# Design review: a nanobody against a Family 13 carbohydrate-binding module

The target was a Carbohydrate-Binding Module Family 13 protein from Glomeromycetes: MRSLFFIEAKHSGKVFDVATGSRENGAKIIQYIKKSMDDPTVDNQLWYFNNGAIYNENSDLVIDVSDANIQNDTQIIQYENNPECSDNQRWTYNEHDKTISLKAHPNFVLDVKGSSQDDRAPIILYNKNVTPNQQFILRYINK

The starting binder was a nanobody (VHH) of 113 residues: DVQLVESGGGLVQPGGSLRLSCAASESIAGINSMAWYRQGPGEQRELVAVITRRGRTDYADSVKGRFTISRDNAKNMVYLLMSNLRPEDTAVYYCNRLFRGPWGQGTQVTVSS

Predicted complex (target, then binder):
Amino acid sequence: MRSLFFIEAKHSGKVFDVATGSRENGAKIIQYIKKSMDDPTVDNQLWYFNNGAIYNENSDLVIDVSDANIQNDTQIIQYENNPECSDNQRWTYNEHDKTISLKAHPNFVLDVKGSSQDDRAPIILYNKNVTPNQQFILRYINK
Amino acid sequence: DVQLVESGGGLVQPGGSLRLSCAASESIAGINSMAWYRQGPGEQRELVAVITRRGRTDYADSVKGRFTISRDNAKNMVYLLMSNLRPEDTAVYYCNRLFRGPWGQGTQVTVSS
């Protein structure tokens, strides 16, 4: 059954957020201070897995590597799920080291750019080094 | 807050069918996950079915193949079509956003021979 969660960066305690609460393709994923569940806009910080894709509860779009550029520093966005050509949209959560890697390119992981502590710091694709800015805790809201 | 009113429950024999309705007081088109829950006597409320605004669905294992969730965003309605009902489906059924309150009155479904 579906479970909703925040994706919390270990180094900063901030969570994945779709910039401006956008529901549009191409909107950037950033880190931001965690919203309370009483905040009517909290859905842009809530996510769920489905068949290897990570869906945003606000937009029903998936975490996507922009333009499928599998290289360091590529911006992470939300985009429509592509069931047929989706290597840039399929992720594995690695329980043992808390990284989120591309299934097709497991040495590339989600990363908070520059280990920034700031709101609005971009989420990027980067080579795996398992530093705290590449480690994420899934904070489930199932009550 | 969106108010949700459940209806369509009743007494039915095993193997029967019912269609539950959930009427929302405001537009649901901007709400992604809408859900049906149920709470049996002395049990915790459990998630039964989910539908997203794009029509993707998910079901509890106990109801897969027997229940169908649907939504009509233009009418602000969510439905649960229940078929091949069993005594263990007896519960109060609630409609809501996924993992959110507040809860309505629900609608009672009783499956008894």

Residues are numbered sequentially along each chain, not by an antibody scheme. All structures and outcomes were computed, so each verdict reflects a predicted interface rather than an assay.

The site combined an acidic patch at target Glu57 and Asp60, two strand aromatics at Tyr48 and Tyr55, and the ends of the target chain, Met1 to Leu4 and Ile141 to Asn142. Binder CDR1 hydrogen-bonded to target Glu57 and Arg23, while CDR2 gathered around Asp60 and the tyrosines. CDR3 lay against the chain ends and formed salt bridges with target Asp43.

## The chain ends and the acidic patch

Relative to the starting design, candidate 1, Y59I+L98Y, was predicted to bind worse. Binder Leu98 had rested against target Arg2 and Leu4. Tyrosine kept the Leu4 contact and added a hydrogen bond to the Arg2 backbone, but the neighbouring binder Phe99 lost its packing against target Ser3 and Leu4, perhaps displaced by the larger ring. Binder position 59 also gave up a faint contact with target Met1, so the loss could not be assigned to either replacement. The starting design remained the parent sequence, the best so far and the base for the next candidate.

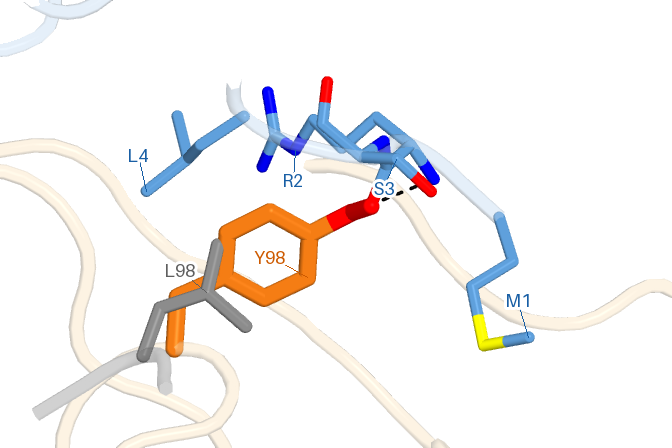
The L98Y replacement beside target Met1, Arg2, Ser3 and Leu4, with the old side chain gray, the new one orange and target residues blue. Each close-up shows one of several predicted models, with close polar atoms joined by dashes; the text follows the consensus of the predictions, so the two can differ.

Put simply, S33R+R54S made candidate 2 stick far less tightly in the prediction. Binder Ser33 had hydrogen-bonded to target Arg2 and Glu57, while binder Arg54 had leaned on target Asp60 and paired with Glu80. The variant could not be placed reliably, leaving its new contacts unknown. A long cation at position 33 may have fitted poorly so close to target Arg2. Neither replacement was kept.

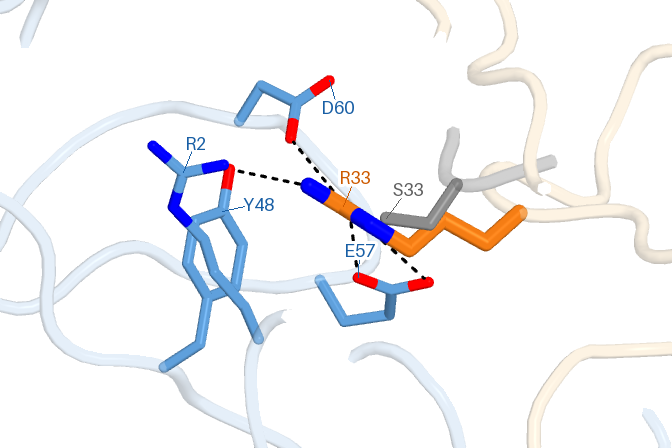
The S33R replacement with target Arg2, Tyr48, Glu57 and Asp60.

When it came to N32K+F99L, candidate 3, predicted binding got far worse. Binder Asn32 had hydrogen-bonded to both the backbone and side chain of target Glu57, and binder Phe99 had spanned the two chain ends. No trustworthy arrangement emerged for the variant. Lysine complements an acidic patch in charge but cannot reproduce the geometry of a short amide, which was one possible cause. The parent sequence stood.

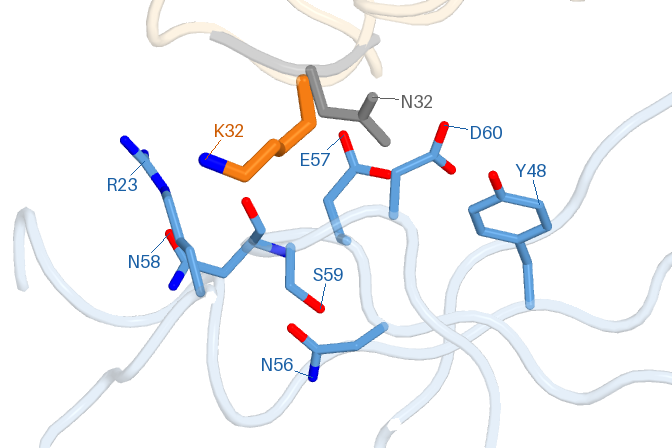
The N32K variant laid onto the earlier pose, with target Arg23, Tyr48 and Asn56 through Asp60.

## The contacts at Arg23 and Asp60

The binder with G30A+Y59W, candidate 4, roughly matched the parent sequence in predicted binding. Binder position 30 hydrogen-bonded to target Arg23 through its backbone, and alanine preserved that bond. Binder Trp59 only grazed target Met1, as the tyrosine had. Neither side chain appeared to contribute much, and the pair was not carried forward.

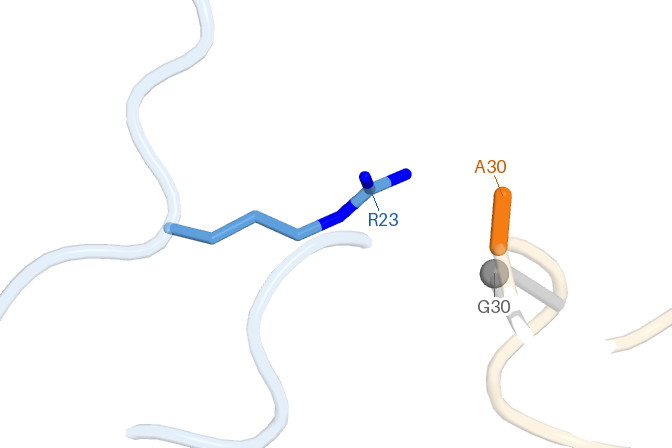
The G30A replacement beside target Arg23.

Relative to the parent sequence, candidate 5, G30V+R54E+R97K, was predicted to bind about the same. Binder Val30 kept the backbone bond to target Arg23, and binder Lys97 kept the salt bridge to target Asp43. Reversing the charge at binder position 54 removed the bridge to target Glu80 and left only a slight touch on Asp60. Meanwhile binder Asn32 gained a hydrogen bond to target Asp60, and binder Arg53 gained one to the backbone of target Asn58. The Glu80 bridge therefore seemed either dispensable or offset by these gains. The parent sequence was retained.

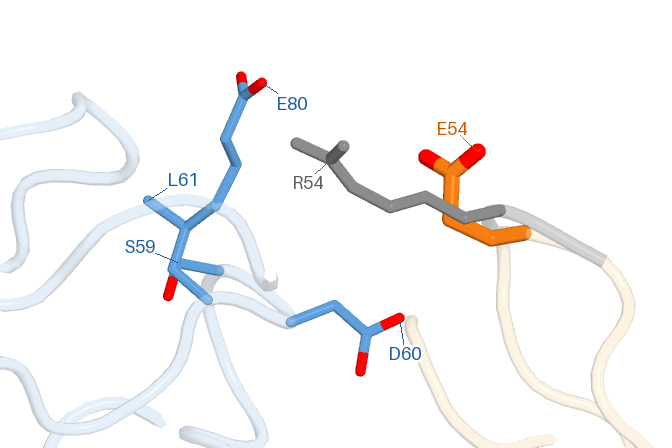
The R54E replacement with target Ser59, Asp60, Leu61 and Glu80.

In short, G30R+T52I was expected to make candidate 6 stick less tightly. Binder Arg30 kept the backbone bond and packed against target Arg23, but brought two positive charges together. Binder Ile52 lacked the hydroxyl with which threonine had bonded to target Asp60, and merely brushed Arg2, Tyr48 and Asp60. Binder Arg54 and Arg56 also lost contacts with Asp60, and Arg56 came away from target Tyr55. Repulsion, a loosened CDR2 network or both could have been responsible, and the pair was dropped.

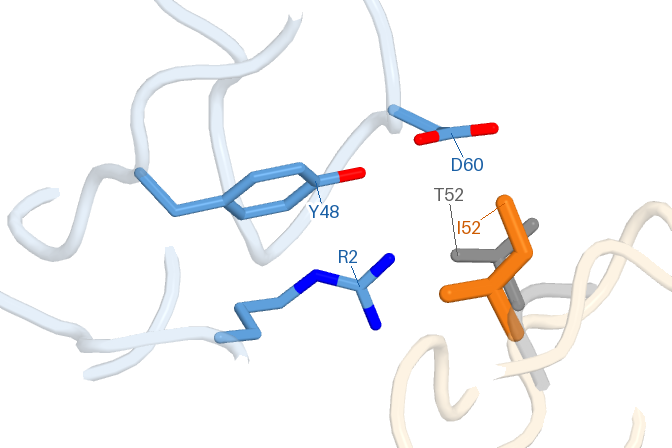
The T52I replacement with target Arg2, Tyr48 and Asp60.

## The edge at Asn142

With M34L+F99L, candidate 7, predicted binding got better. Binder position 34 made no lasting target contact before or after. Binder Leu99 packed only against target Asn142, whereas phenylalanine had also reached Ser3, Leu4 and Ile141. Elsewhere binder Asp58 gained a salt bridge with target Arg2, and binder Arg53 and Arg100 settled against target Arg23 and Ile141 respectively, although binder Leu47 left target Met1.

Small adjustments across the loops may have outweighed the lost aromatic contacts, but neither replacement was tested alone. The result did make N32K the likelier source of trouble in candidate 3. M34L+F99L entered the parent sequence.

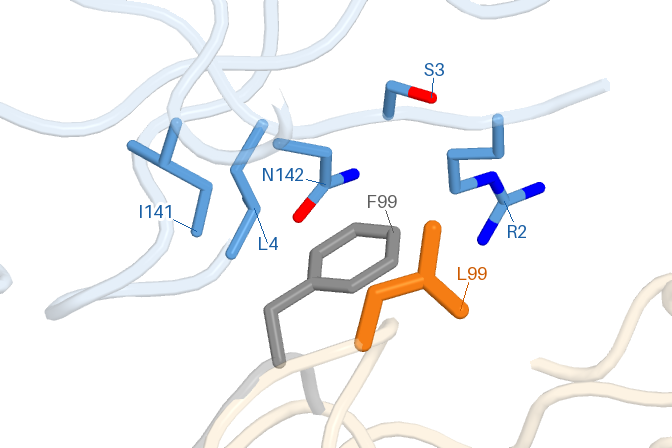
The F99L replacement with target Arg2, Ser3, Leu4, Ile141 and Asn142.

## CDR2 and the face around Tyr48, Tyr55 and Asp60

The binder with N32H+T52R+D58K, candidate 8, was predicted to underperform the parent sequence by a wide margin. It changed three polar partners at once: binder Asn32, Thr52 and Asp58 had engaged target Glu57, Asp60 and Arg2 respectively. Lys58 would have put a positive charge where an acid had paired with arginine. With no dependable model of the complex, the contributions could not be separated, and the candidate was set aside.

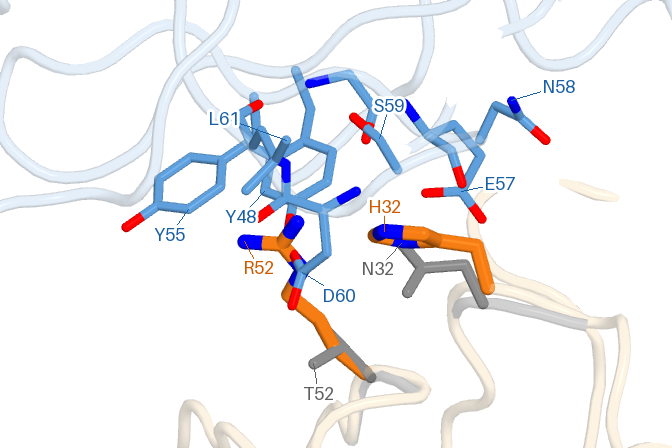
N32H+T52R laid onto the earlier pose, with target Tyr48 and Tyr55 through Leu61.

Relative to the parent sequence, candidate 9, R54I+D58Y+L99N, was computed to bind far worse. It removed the charges behind the salt bridges to target Glu80 and Arg2, and put a polar amide in place of the leucine against target Asn142. Its position on the target was too uncertain to read contacts from. Like candidate 8 it lacked binder Asp58, which suggested a role for that acid without proving one. Nothing was carried forward.

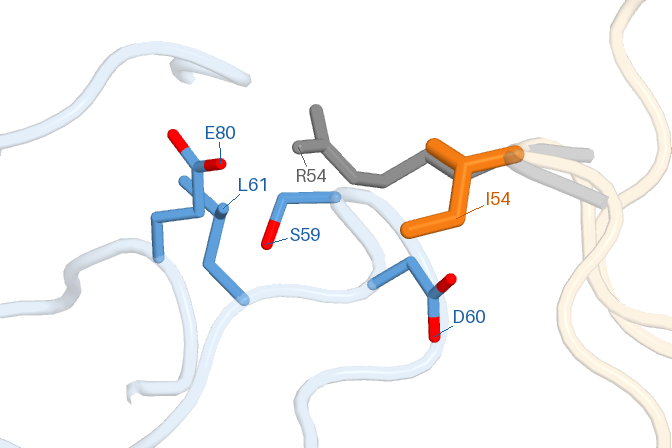
The R54I variant laid onto the earlier pose, with target Ser59, Asp60, Leu61 and Glu80.

Put simply, T52K+R54V+R56Y left candidate 10 with a far weaker predicted hold. All three original binder residues had contacted target Asp60. Binder Arg56 had also hydrogen-bonded to target Tyr48 and lain against Tyr55, though close to the like charge of target Arg2. The variant found no convincing placement, so the new side chains presumably offered no adequate substitute for that network. The parent sequence was unchanged.

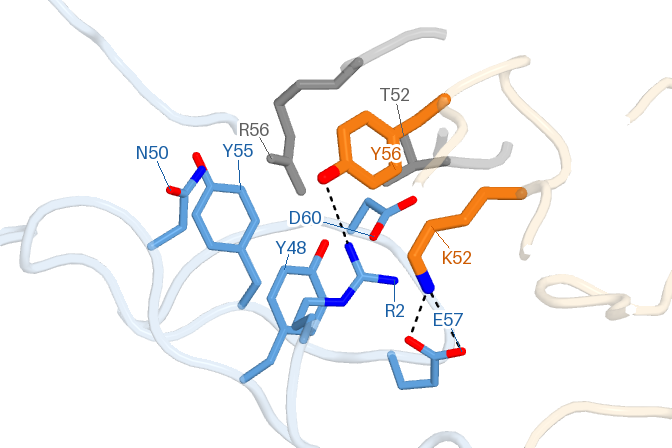
T52K+R56Y with target Arg2, Tyr48, Asn50, Tyr55, Glu57 and Asp60.

When it came to T52R+R54I+R56I, candidate 11, modelled binding got better. The binder shifted on the target. Its Arg52 left target Asp60 to lie against Tyr48 and bond to the Ser3 backbone. Binder Ile54 packed against target Tyr55 and Asp60, and binder Ile56 against Asn50 and Tyr55. Target Asp60 still had polar partners, in a new hydrogen bond from binder Asn32 and a salt bridge with binder Arg53, which also bonded to the backbone of target Asn58. Binder Leu47 regained target Met1, while the hydrogen bond and packing at target Arg23 were lost.

The isoleucines plausibly suited the aromatic surface of Tyr55, and removing binder Arg56 may have eased repulsion from target Arg2. T52R and R54I had each appeared in a much poorer candidate, so their value seemed to depend on the accompanying replacements. All three joined the parent sequence.

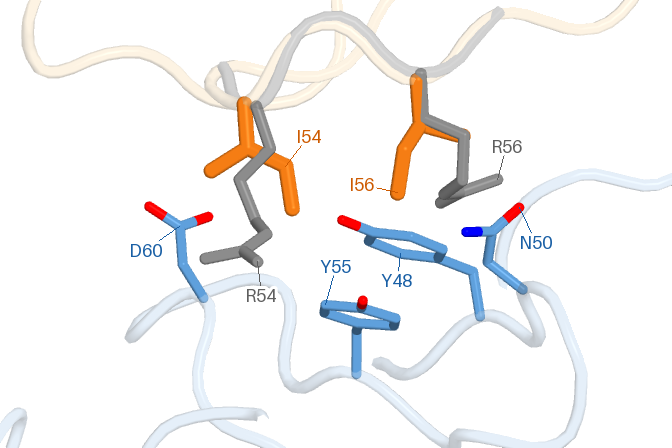
R56I+R54I with target Tyr48, Asn50, Tyr55 and Asp60, the old binder laid onto the new pose.

The binder with R52T+I54G+I56R, candidate 12, fell far short of the new parent sequence in predicted binding. Binder Thr52 returned to target Asp60, and binder Arg56 recovered its bonds to Tyr48 and Asp60 along with its closeness to Arg2. Binder Gly54 made no persistent contact, and binder Arg53 lost its own bridge to Asp60. The restored polar contacts apparently did not repay the lost packing, and the candidate was discarded.

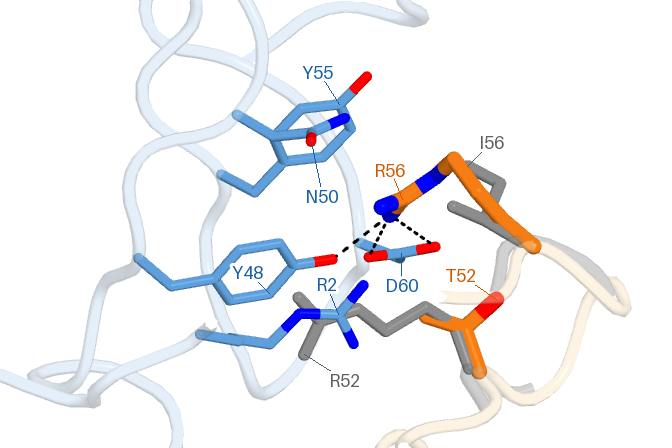
I56R+R52T with target Arg2, Tyr48, Asn50, Tyr55 and Asp60, the old binder laid onto the new pose.

Relative to the parent sequence, candidate 13, I54N+I56R+L99G, was predicted to bind far worse. Binder Asn54 scarcely reached target Asp60 and no longer covered Tyr55, although binder Arg56 again engaged Tyr48, Tyr55 and Asp60. In CDR3, Gly99 only skimmed target Asn142, the Leu98 backbone gained a bond to that residue, and Arg100 traded its contacts with target Glu57 for packing against Ile141. Losing both isoleucines was the feature shared with candidate 12 and a plausible cause. The parent sequence stayed.

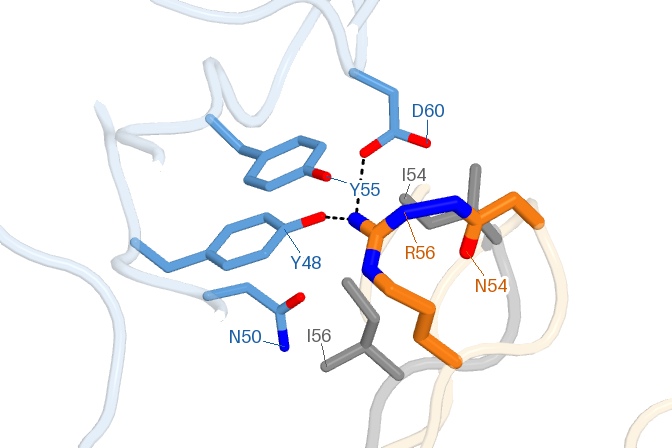
I56R+I54N with target Tyr48, Asn50, Tyr55 and Asp60.

## The Asn58 loop and the CDR3 flank

In plain terms, R53I+L98M was expected to make candidate 14 stick far less tightly. Binder Arg53 had bonded to the backbone of target Asn58 and paired with Asp60, roles an isoleucine side chain cannot fill. Binder Leu98 had sat against target Leu4, where a more flexible methionine may have fitted less well. The complex could not be modelled with confidence, so both explanations remained tentative. Neither replacement was adopted.

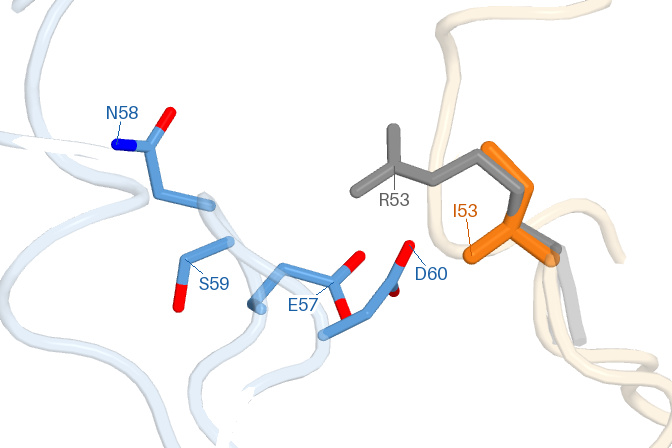
The R53I variant laid onto the earlier pose, with target Glu57, Asn58, Ser59 and Asp60.

With A29S+L99G, candidate 15, predicted binding improved. Binder position 29 had no stable target contact in either form, and Gly99 gave up the packing against target Asn142, so direct contacts did not explain the gain. Elsewhere the binder's framework Tyr37 formed a hydrogen bond to Asn142 and its Arg53 added one to the backbone of target Glu57, while its Arg100 stopped packing against Glu57. Removing the side chain at 99 may have made room for the Tyr37 bond, although L99G had not produced it in candidate 13, with a different CDR2. Both replacements were kept.

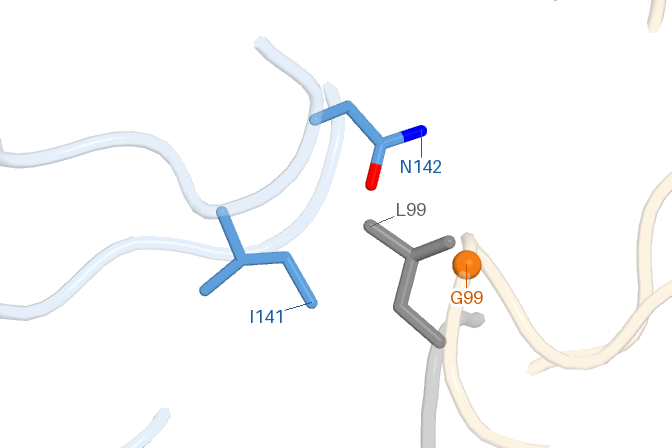
The L99G replacement with target Ile141 and Asn142.

## The interface as a whole

Candidate 15 was the best design overall, with a confidently modelled interface and far better predicted binding than the start. It differed from the starting design by A29S+M34L+T52R+R54I+R56I+F99G.

Its sequence was: DVQLVESGGGLVQPGGSLRLSCAASESISGINSLAWYRQGPGEQRELVAVIRRIGITDYADSVKGRFTISRDNAKNMVYLLMSNLRPEDTAVYYCNRLGRGPWGQGTQVTVSS

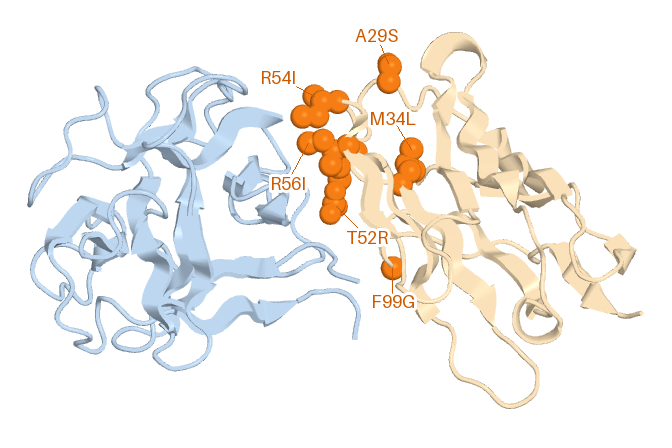
The whole final complex, with the target pale blue, the binder pale orange and the side chains that differ from the start as orange spheres.

The predictions favored a polar grip on target Glu57 to Asp60, supplied by a short amide at binder position 32, a small hydroxyl at 33 and an arginine at 53. Every candidate that replaced one of these fared far worse, though always with other replacements present. Beside that grip they favored covering target Tyr48 and Tyr55 with binder Arg52 and the branched hydrophobic Ile54 and Ile56, best treated as a set.

On the flank, the favored design placed binder Leu98 and Leu47 against target Leu4 and Met1, bonded binder Tyr37 to target Asn142, and paired binder Arg100 with target Asp43. Binder position 99 did not need a large side chain, and position 30 appeared to tolerate alanine or valine.

The predictions argued against exchanging the two isoleucines for a small or polar residue at binder 54 and arginine at 56. With less certainty, they discouraged replacing binder Leu98, putting a cation at 30 beside target Arg23, or removing binder Asp58, although that acid was not among the final contacts. Overall they favored keeping the polar bonds focused on the Glu57 to Asp60 stretch and giving the neighbouring tyrosines nonpolar cover, even at the cost of some salt bridges.